A nanobody against ribosome-binding factor A: reading a binding site through its substitutions

The target is ribosome-binding factor A from a Cloacimonadota bacterium, one of a family of small bacterial proteins that help the small ribosomal subunit mature. The site poses a mixed problem. An exposed tryptophan and a methionine offer greasy surface, a strand rich in small side chains offers a shallow floor, and charged and amide-bearing residues surround both. A binder must cover the first two without leaving the polar groups unanswered. The binder here is a nanobody, a single antibody domain that reaches its target mostly through three loops, CDR1 to CDR3. Every structure and every binding effect described below was computed; none was measured.

Target sequence: MSSIRIMRLQKELGRLFNAVINNKIRDPRLQWISFSAIKLSSDMQYAKVYFTFMNEKETPESLTKLLTRSSGVFKKEIATAKMMRIIPELTFIYDSVEEEAGKLDKIFAKIEKEKKDY

Starting nanobody: QVQLVESGGGLVQPGGSLRLSCVASGFTFGTYPVNWFRQAPGKEREFVAGVNNRGTSTYYADSVKGRFTVSRDDAKNTVYLQMNSLKPEDTGVYYCKRLDFESGGYLWGQGTQVTVSS

Folding the sequences together gives this model.
Amino acid sequence: MSSIRIMRLQKELGRLFNAVINNKIRDPRLQWISFSAIKLSSDMQYAKVYFTFMNEKETPESLTKLLTRSSGVFKKEIATAKMMRIIPELTFIYDSVEEEAGKLDKIFAKIEKEKKDY
Amino acid sequence: QVQLVESGGGLVQPGGSLRLSCVASGFTFGTYPVNWFRQAPGKEREFVAGVNNRGTSTYYADSVKGRFTVSRDDAKNTVYLQMNSLKPEDTGVYYCKRLDFESGGYLWGQGTQVTVSS
């Protein structure tokens, strides 16, 4: 699969996942989540799903567990949309940049460096 | 390209009110949480208020609770910040922030100046 097709698929998955969290998941603890990026492995069997949130009652650890328990909903929607032949395993990863937004002017270059692929 | 443009700032006396708007232009998919930040001269940018992806829940910094109200109108791609009982300490440049999934980064507006003085 070409790198252009992989990048387009990652963008489509991001749109799907943000729609799913908005429309299909009713747990109020998850309604502050935005998915910031989806990174597929080269064989497309694994997906890293990056998320942010703003809810002081929850922790990254608790939300990661809730999202992981909800993996089946996301996988079902991928299958229903017929986006992929092989449905990837999902790993939800917290993107801490959102919590420190008030310090972003000084940290912004660091955030862009952290997004670089080495 | 998606842009955020803040407006509605100005000079107001203590105890007054202002309504800020954050308008998104360009193509956007899904609904995302949107956050307001502010920055006073010589200070770091600080969180003010946020609204979740559905517009059903809001979160406020302690310094503005009870005085500010955030809301959204997704049909107009607009988020509002109603600021009541303004204090000189609320003076600063107000920014809205949303995740821009298409670019893989965070989208900030240029800011709108709010000045509270007699």
């Amino acid at each position: 699969m070409s790198s252009i097709r992989i990048m387009r698929l990652q963008k489509e998955l991001g749109r799907l996942f943000n729609a799913v969290i908005n429309n299909k998941i009713r747990d109020p603890r998850l309604q502050w989540i935005s998915f910031s990026a989806i990174k597929l492995s080269s064989d497309m069997q694994y997906a890293k799903v990056y998320f942010t949130f703003m809810n002081e009652k929850e922790t990254p650890e608790s939300l990661t567990k809730l999202l992981t328990r909800s993996s089946g909903v996301f996988k079902k929607e991928i299958a229903t949309a017929k986006m992929m032949r092989i449905i990837p395993e999902l790993t939800f990863i917290y993107d801490s940049v959102e919590e420190e937004a008030g310090k972003l002017d000084k940290i912004f270059a660091k955030i862009e460096k952290e997004k670089k692929d080495y | 390209q998606v842009q955020l443009v803040e407006s509605g700032g100005g000079l107001v006396q203590p105890g007054g009110s202002l309504r800020l708007s954050c308008v998104a232009s360009g193509f956007t998919f899904g609904t995302y949480p949107v956050n307001w930040f502010r920055q006073a001269p010589g200070k770091e940018r600080e969180f003010v208020a946020g609204v979740n992806n559905r517009g059903t829940s809001t979160y406020y910094a302690d310094s503005v609770k009870g005085r500010f109200t955030v809301s959204r109108d997704d049909a107009k791609n607009t988020v509002y910040l109603q600021m009541n009982s303004l204090k000189p300490e609320d003076t600063g440049v107000y920014y809205c922030k949303r995740l821009d999934f298409e670019s893989g980064g965070y989208l900030w507006g240029q800011g709108t100046q709010v000045t509270v003085s007699s």

Residues are numbered sequentially along each chain as shown, not by an antibody scheme. In the starting model, CDR2 of the binder lay over target residues Asn22, Gln31 and Trp32. CDR3 ran along the target strand from Ser34 to Ala37, with binder Lys97 and Glu102 forming salt bridges to target Glu98 and Arg15. Each trial below was compared with the parent, meaning the best design up to that point.

1. The first trial made the substitution R54F in CDR2. The variant was set against the parent, and its predicted binding to the target was found to be inferior, so the parent stayed. Arg54 had used its side chain to hydrogen-bond to the backbone of target Asn22. With phenylalanine there, the model gave no placement that could be trusted. A likely reason is that phenylalanine, having no polar group on its side chain, could not replace that hydrogen bond.

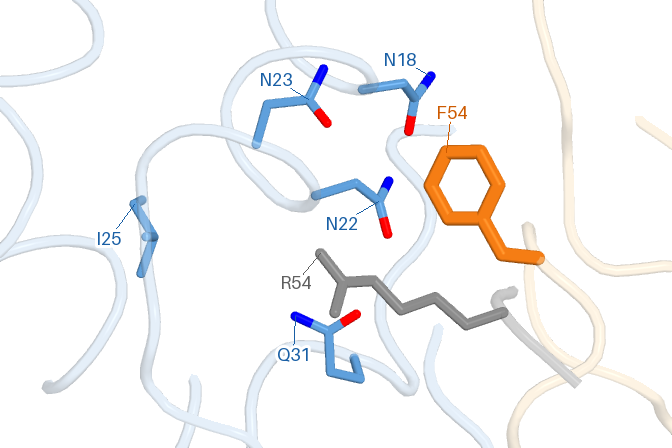
Close-up of R54F near target residues Asn22, Ile25 and Gln31, with the old side chain in gray, the new one in orange and the target's residues in blue. Dashes in these pictures mark polar contacts in a single prediction; a bond that most other predictions lack is treated as absent in the text.

2. The next trial was Y59L, at the far end of CDR2. For binding to the target, Y59L was predicted to be beneficial, and it became the new parent. Tyr59 had lain against target Trp32, Met54 and Glu56 and hydrogen-bonded to Glu56. Leu59 kept the contact with Trp32, touched Asn55 and gave up the rest. The whole pose also shifted, and binder Tyr106 left target Val97. Leucine suits a greasy neighbor such as Trp32, but the contacts alone do not explain the gain.

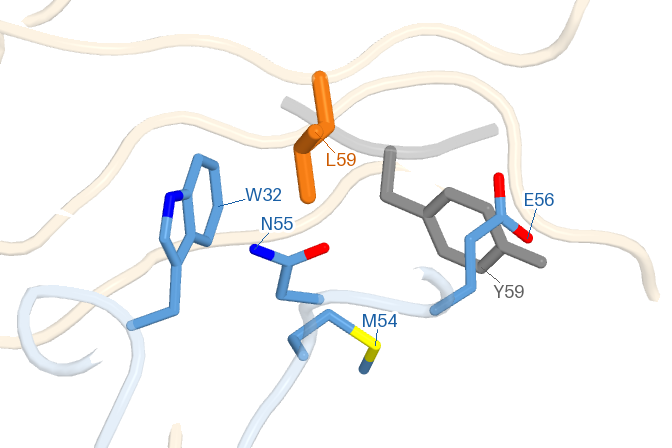
Close-up of Y59L with target residues Trp32, Met54, Asn55 and Glu56.

3. The substitution Y106N fell near the end of CDR3. It was flagged as a possible no-op for affinity, again by prediction, and the parent was kept. In the shifted pose, Tyr106 rested against target Thr52 and Glu98. Asn106 made a hydrogen bond to Glu98 instead. The inference is that a small polar side chain gave up contact area but gained a polar partner, and that the two roughly balanced.

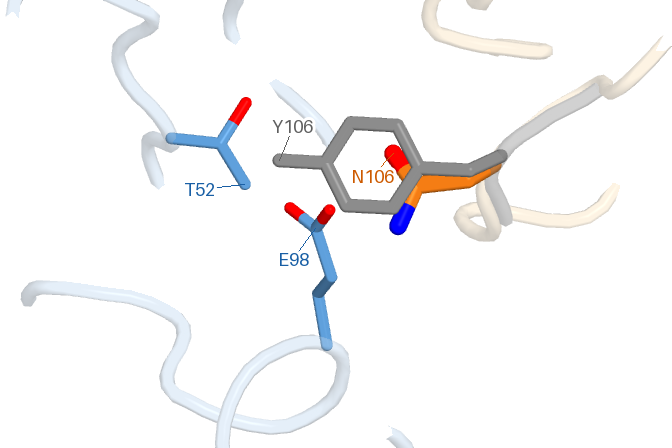
Close-up of Y106N with target residues Thr52 and Glu98.

4. Y106E tested the same CDR3 position with an acid. According to the prediction, it made the binder worse at holding the target, and the parent stayed. The tyrosine's contacts with target Thr52 and Glu98 were replaced by a glutamate that the model could not place with confidence. The probable cause is charge: Glu106 would bring a second negative group close to target Glu98.

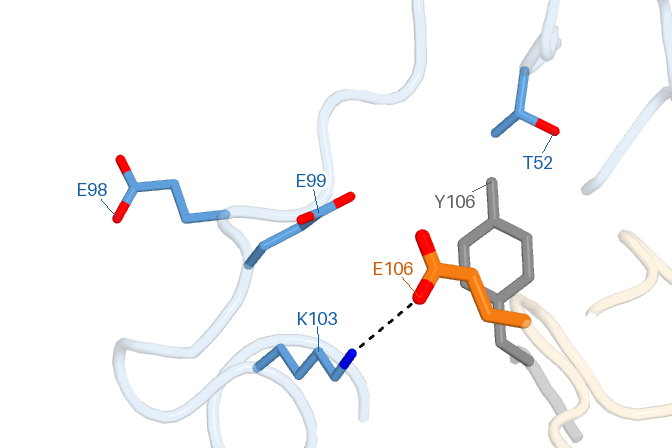
Close-up of Y106E with target residues Thr52, Glu98, Glu99 and Lys103.

5. Y106T put a small side chain with a hydroxyl at this position. The variant was predicted to bind the target just like the parent, which was therefore retained. Thr106 hydrogen-bonded to target Glu98, as asparagine had. Around it, binder Leu99 moved from target Ser36 toward Thr52 and Met54, and binder Glu44 came to lie against target Lys106. As with asparagine, a neutral polar group seems to have been an adequate neighbor for Glu98.

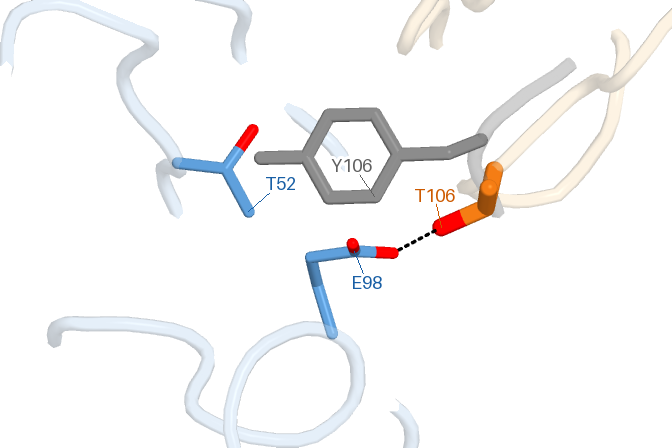
Close-up of Y106T with target residues Thr52 and Glu98.

6. N52Y changed a residue in the middle of CDR2. Set against the parent, the variant was predicted to be far inferior in binding, and it was dropped. Asn52 had hydrogen-bonded to target Gln31 and lain against both Gln31 and Trp32. No reliable position emerged for the tyrosine. Its much larger side chain probably did not fit where the compact asparagine had been.

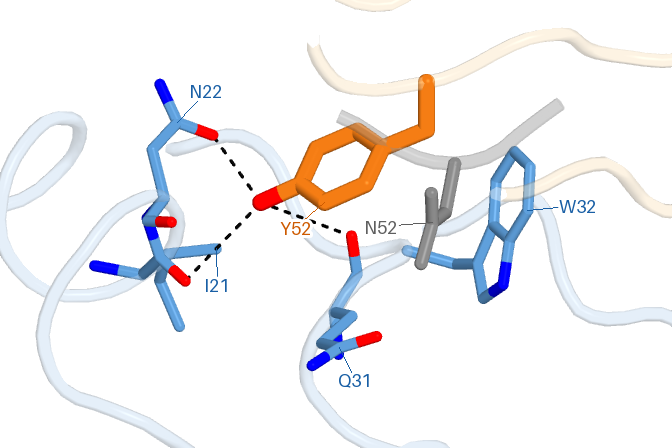
Close-up of N52Y with target residues Ile21, Asn22, Gln31 and Trp32.

7. K97H was made at the start of CDR3. For binding to the target, it was predicted to be harmful, and the parent stood. Lys97 had formed a salt bridge with target Glu98 while its chain lay along Met54. The histidine had no dependable pose. Histidine is shorter than lysine and often uncharged near neutral pH, so it was probably a weaker partner for Glu98.

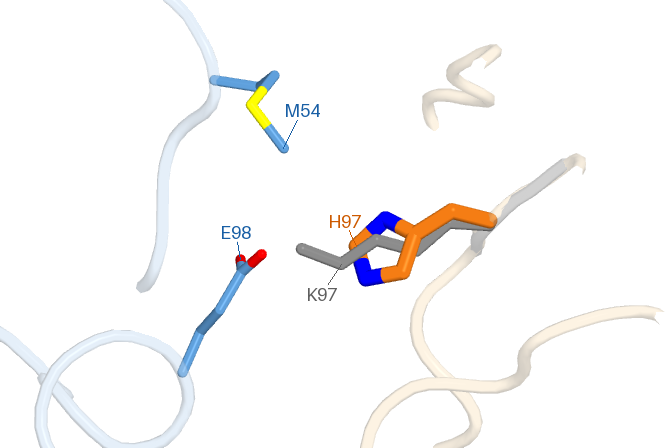
Close-up of K97H, with the variant laid onto the parent's pose, beside target residues Met54 and Glu98.

8. K97N replaced the same lysine with a short, neutral amide. The prediction flagged a possible affinity loss, and the parent was kept. Asn97 held no lasting contact with the target, so both the salt bridge to Glu98 and the contact with Met54 were gone. In CDR2, binder Asn53 also lost its hydrogen bond to the backbone of target Gln31. The missing positive charge is the simplest explanation.

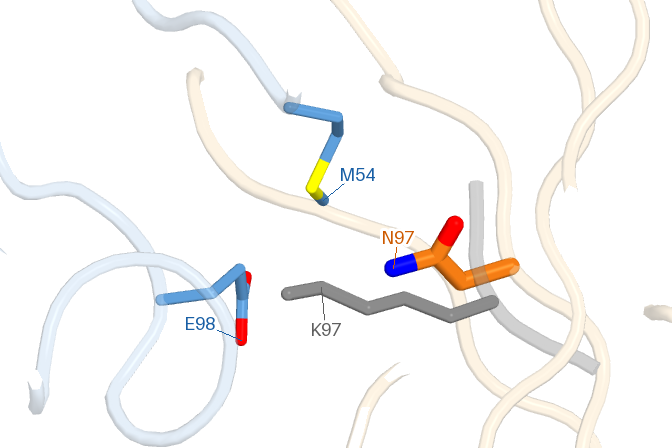
Close-up of K97N with target residues Met54 and Glu98.

9. N53D, in CDR2, altered the side chain's chemistry while barely changing its size. According to the prediction, it made the binder much worse at holding the target, and the parent remained. Asn53 had hydrogen-bonded to the side chain of target Asn22 and to the backbone of Gln31, touching both residues. The model could not settle the aspartate. Because the two side chains are so alike in size, the swap of a neutral amide for a negative charge is the likely culprit.

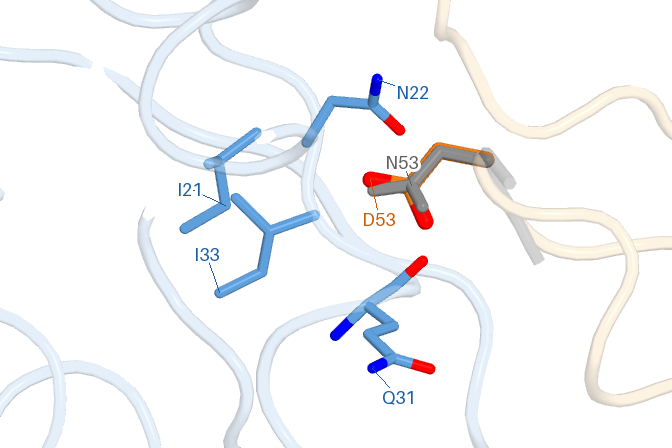
Close-up of N53D with target residues Ile21, Asn22, Gln31 and Ile33.

10. Y106L returned to the end of CDR3 with a purely greasy side chain. This variant, too, was predicted to bind the target about as tightly as the parent, which stayed in place. Leu106 still touched target Glu98 but no longer Thr52. Elsewhere, binder Arg54 gained a hydrogen bond to the backbone of target Ile25, and binder Leu99 reached Thr52. These new contacts may have offset the smaller one at position 106.

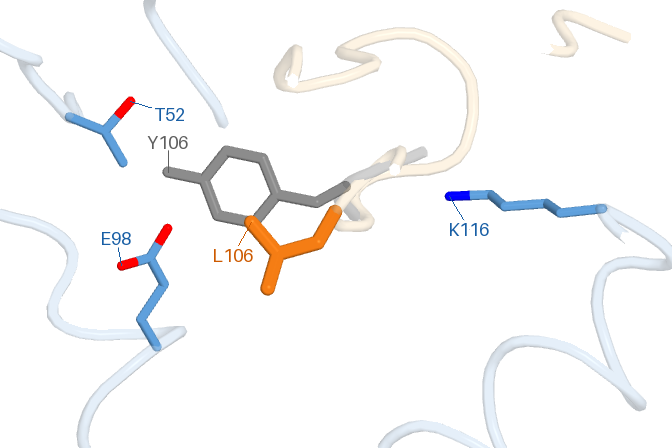
Close-up of Y106L with target residues Thr52, Glu98 and Lys116.

11. N52L placed a greasy side chain in the middle of CDR2. Compared with the parent, the variant was predicted to be far inferior in binding, and it went no further. The hydrogen bond from Asn52 to target Gln31 had no counterpart, and the leucine's placement was not credible. Leucine is close to asparagine in size, so lost polarity is the more likely reason here.

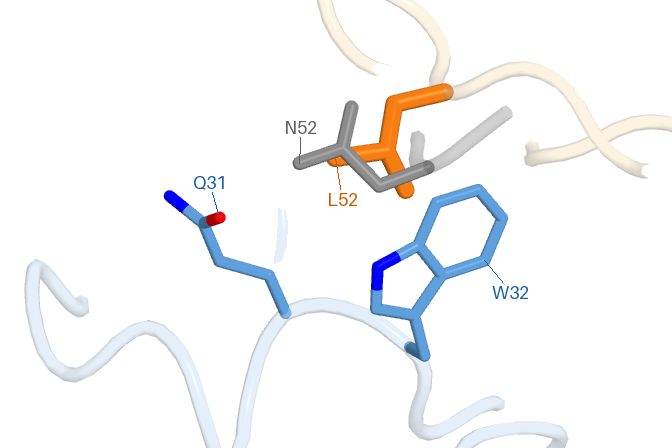
Close-up of N52L with target residues Gln31 and Trp32.

12. G50Y introduced a large side chain at a CDR2 glycine. For binding to the target, it was predicted to be very harmful, and the parent was kept. Gly50 had made only a marginal contact with target Trp32, so little direct interaction was at stake. The tyrosine found no trustworthy pose. Sheer bulk, at a place where the parent had no side chain at all, probably disturbed the fit.

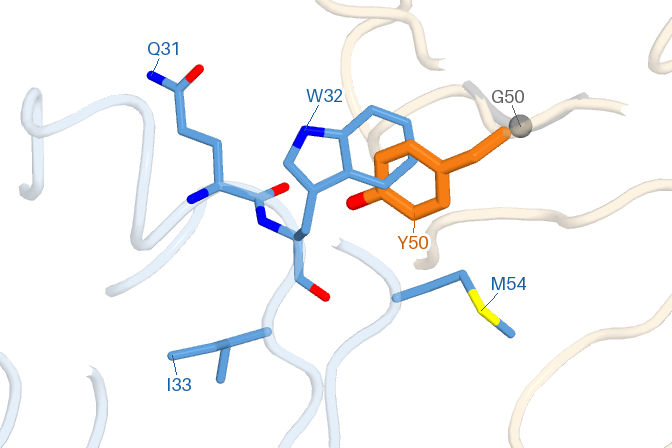
Close-up of G50Y, with the variant laid onto the parent's pose, beside target residues Gln31, Trp32, Ile33 and Met54.

13. K97M kept a long, flexible side chain in CDR3 but removed its charge. The computed flag was a possible affinity loss, and the parent stayed. Methionine might have been expected to keep the contact with target Met54, yet the model gave it no firm position. It could not form the salt bridge to target Glu98, which is the likeliest reason for the result.

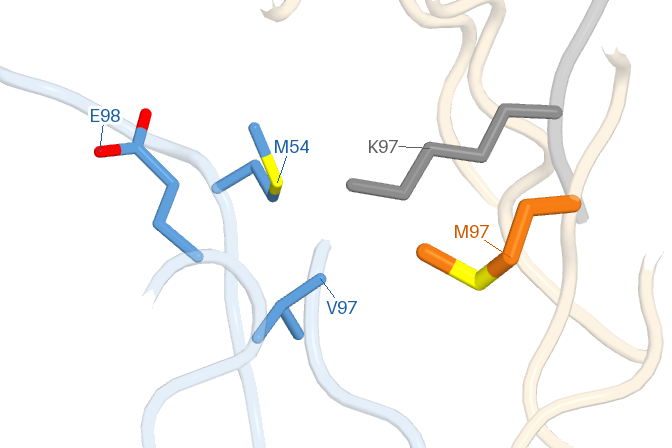
Close-up of K97M with target residues Met54, Val97 and Glu98.

14. S57D changed a small CDR2 residue beside the target's tryptophan. According to the prediction, it made the binder better at holding the target, and it was carried forward as the new parent, alongside Y59L. Ser57 had only touched Trp32; Asp57 kept that contact and added a hydrogen bond to the same residue. Nearby, binder Pro33 reached target Met54, and binder Leu59 reached target Lys57. The added hydrogen bond is a plausible source of the gain, though the neighboring contacts may have contributed.

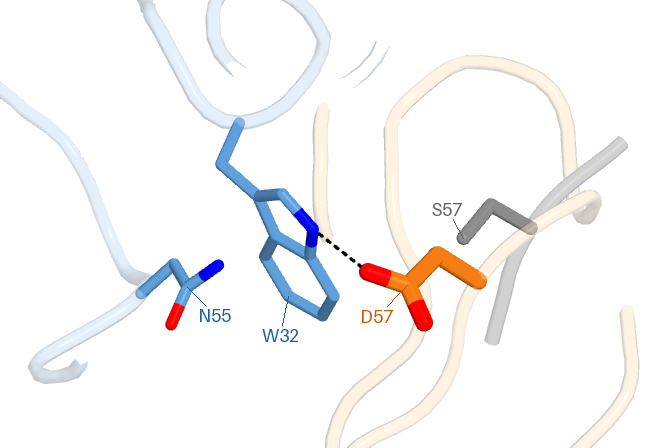
Close-up of S57D with target residues Trp32 and Asn55.

15. R54D reversed the charge at a CDR2 position. The variant was predicted to bind the target more loosely, and the parent was retained. Arg54 had hydrogen-bonded to the backbone of target Asn22 and lain against Gln31 and Arg26, the latter a neighbor of like charge. Asp54 removed that repulsion and hydrogen-bonded to Gln31, but the longer side chain's other contacts disappeared, and binder Phe101 left target Arg15. The lost reach probably outweighed the relief in charge.

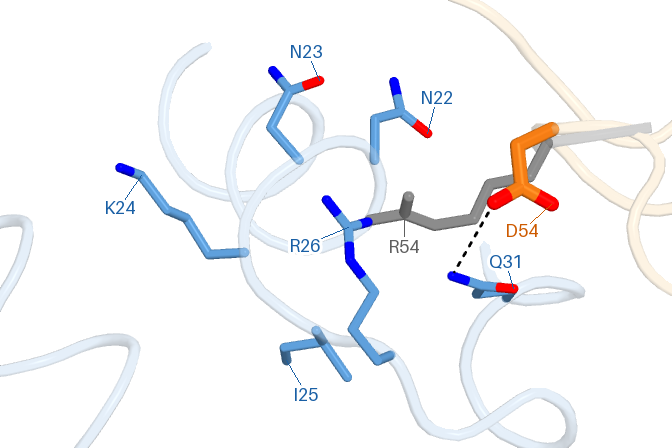
Close-up of R54D with target residues Asn22, Ile25, Arg26 and Gln31.

16. L99F enlarged a greasy side chain in the middle of CDR3. Set against the parent, the variant was predicted to be far superior in binding, and it became the new best. Leu99 had rested on target Ser34 and Ser36. Phe99 kept both and added Phe35 and Thr52, while binder Tyr32 gave up its contact with target Asn18. The larger aromatic surface probably covered more of the strand.

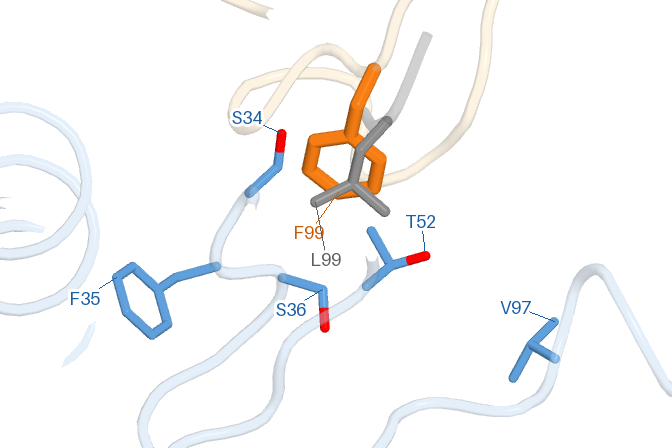
Close-up of L99F with target residues Ser34, Phe35, Ser36 and Thr52.

The overall best design was therefore the starting nanobody with Y59L, S57D and L99F. It was predicted to bind far better than the start, and its modelled interface was a confident one.

Best design: QVQLVESGGGLVQPGGSLRLSCVASGFTFGTYPVNWFRQAPGKEREFVAGVNNRGTDTLYADSVKGRFTVSRDDAKNTVYLQMNSLKPEDTGVYYCKRFDFESGGYLWGQGTQVTVSS

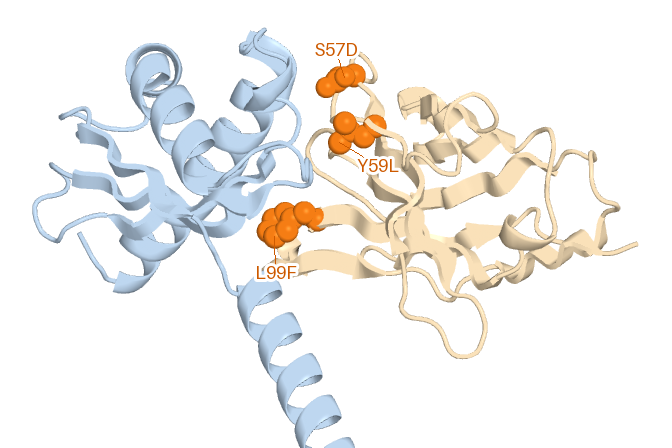
The whole complex, with the target in pale blue, the binder in pale orange and the side chains that differ from the start shown as orange spheres.

What the predictions favor at this site is a greasy center held in place by well-matched polar contacts. In CDR3, position 99 favored a large aromatic side chain against the strand around Ser34 to Ser36. Position 97 favored lysine, whose charge answers target Glu98; histidine, asparagine and methionine all fared worse. Position 106 was forgiving: tyrosine, asparagine, threonine and leucine came out alike, and only the acidic glutamate, facing Glu98, was penalized.

In CDR2, positions 52 and 53 favored asparagine, which serves target Asn22 and Gln31. Greasy or bulky replacements at 52, and a negative charge at 53, were strongly disfavored. Position 54 favored arginine over both phenylalanine and aspartate, although its hydrogen bond to Asn22 is absent from the best model, so its exact role is uncertain. Position 50 appears to need to stay small, on the evidence of one substitution. Beside target Trp32, aspartate at 57 and leucine at 59 were favored, though the reason for the leucine remains unclear.

Binder residues Pro33, Phe101 and Glu102 also touch the target in the best model, but none was substituted, so their importance is untested. The main things to avoid are acids near Glu98, loss of the positive charge at 97, and bulk forced into the tight middle of CDR2.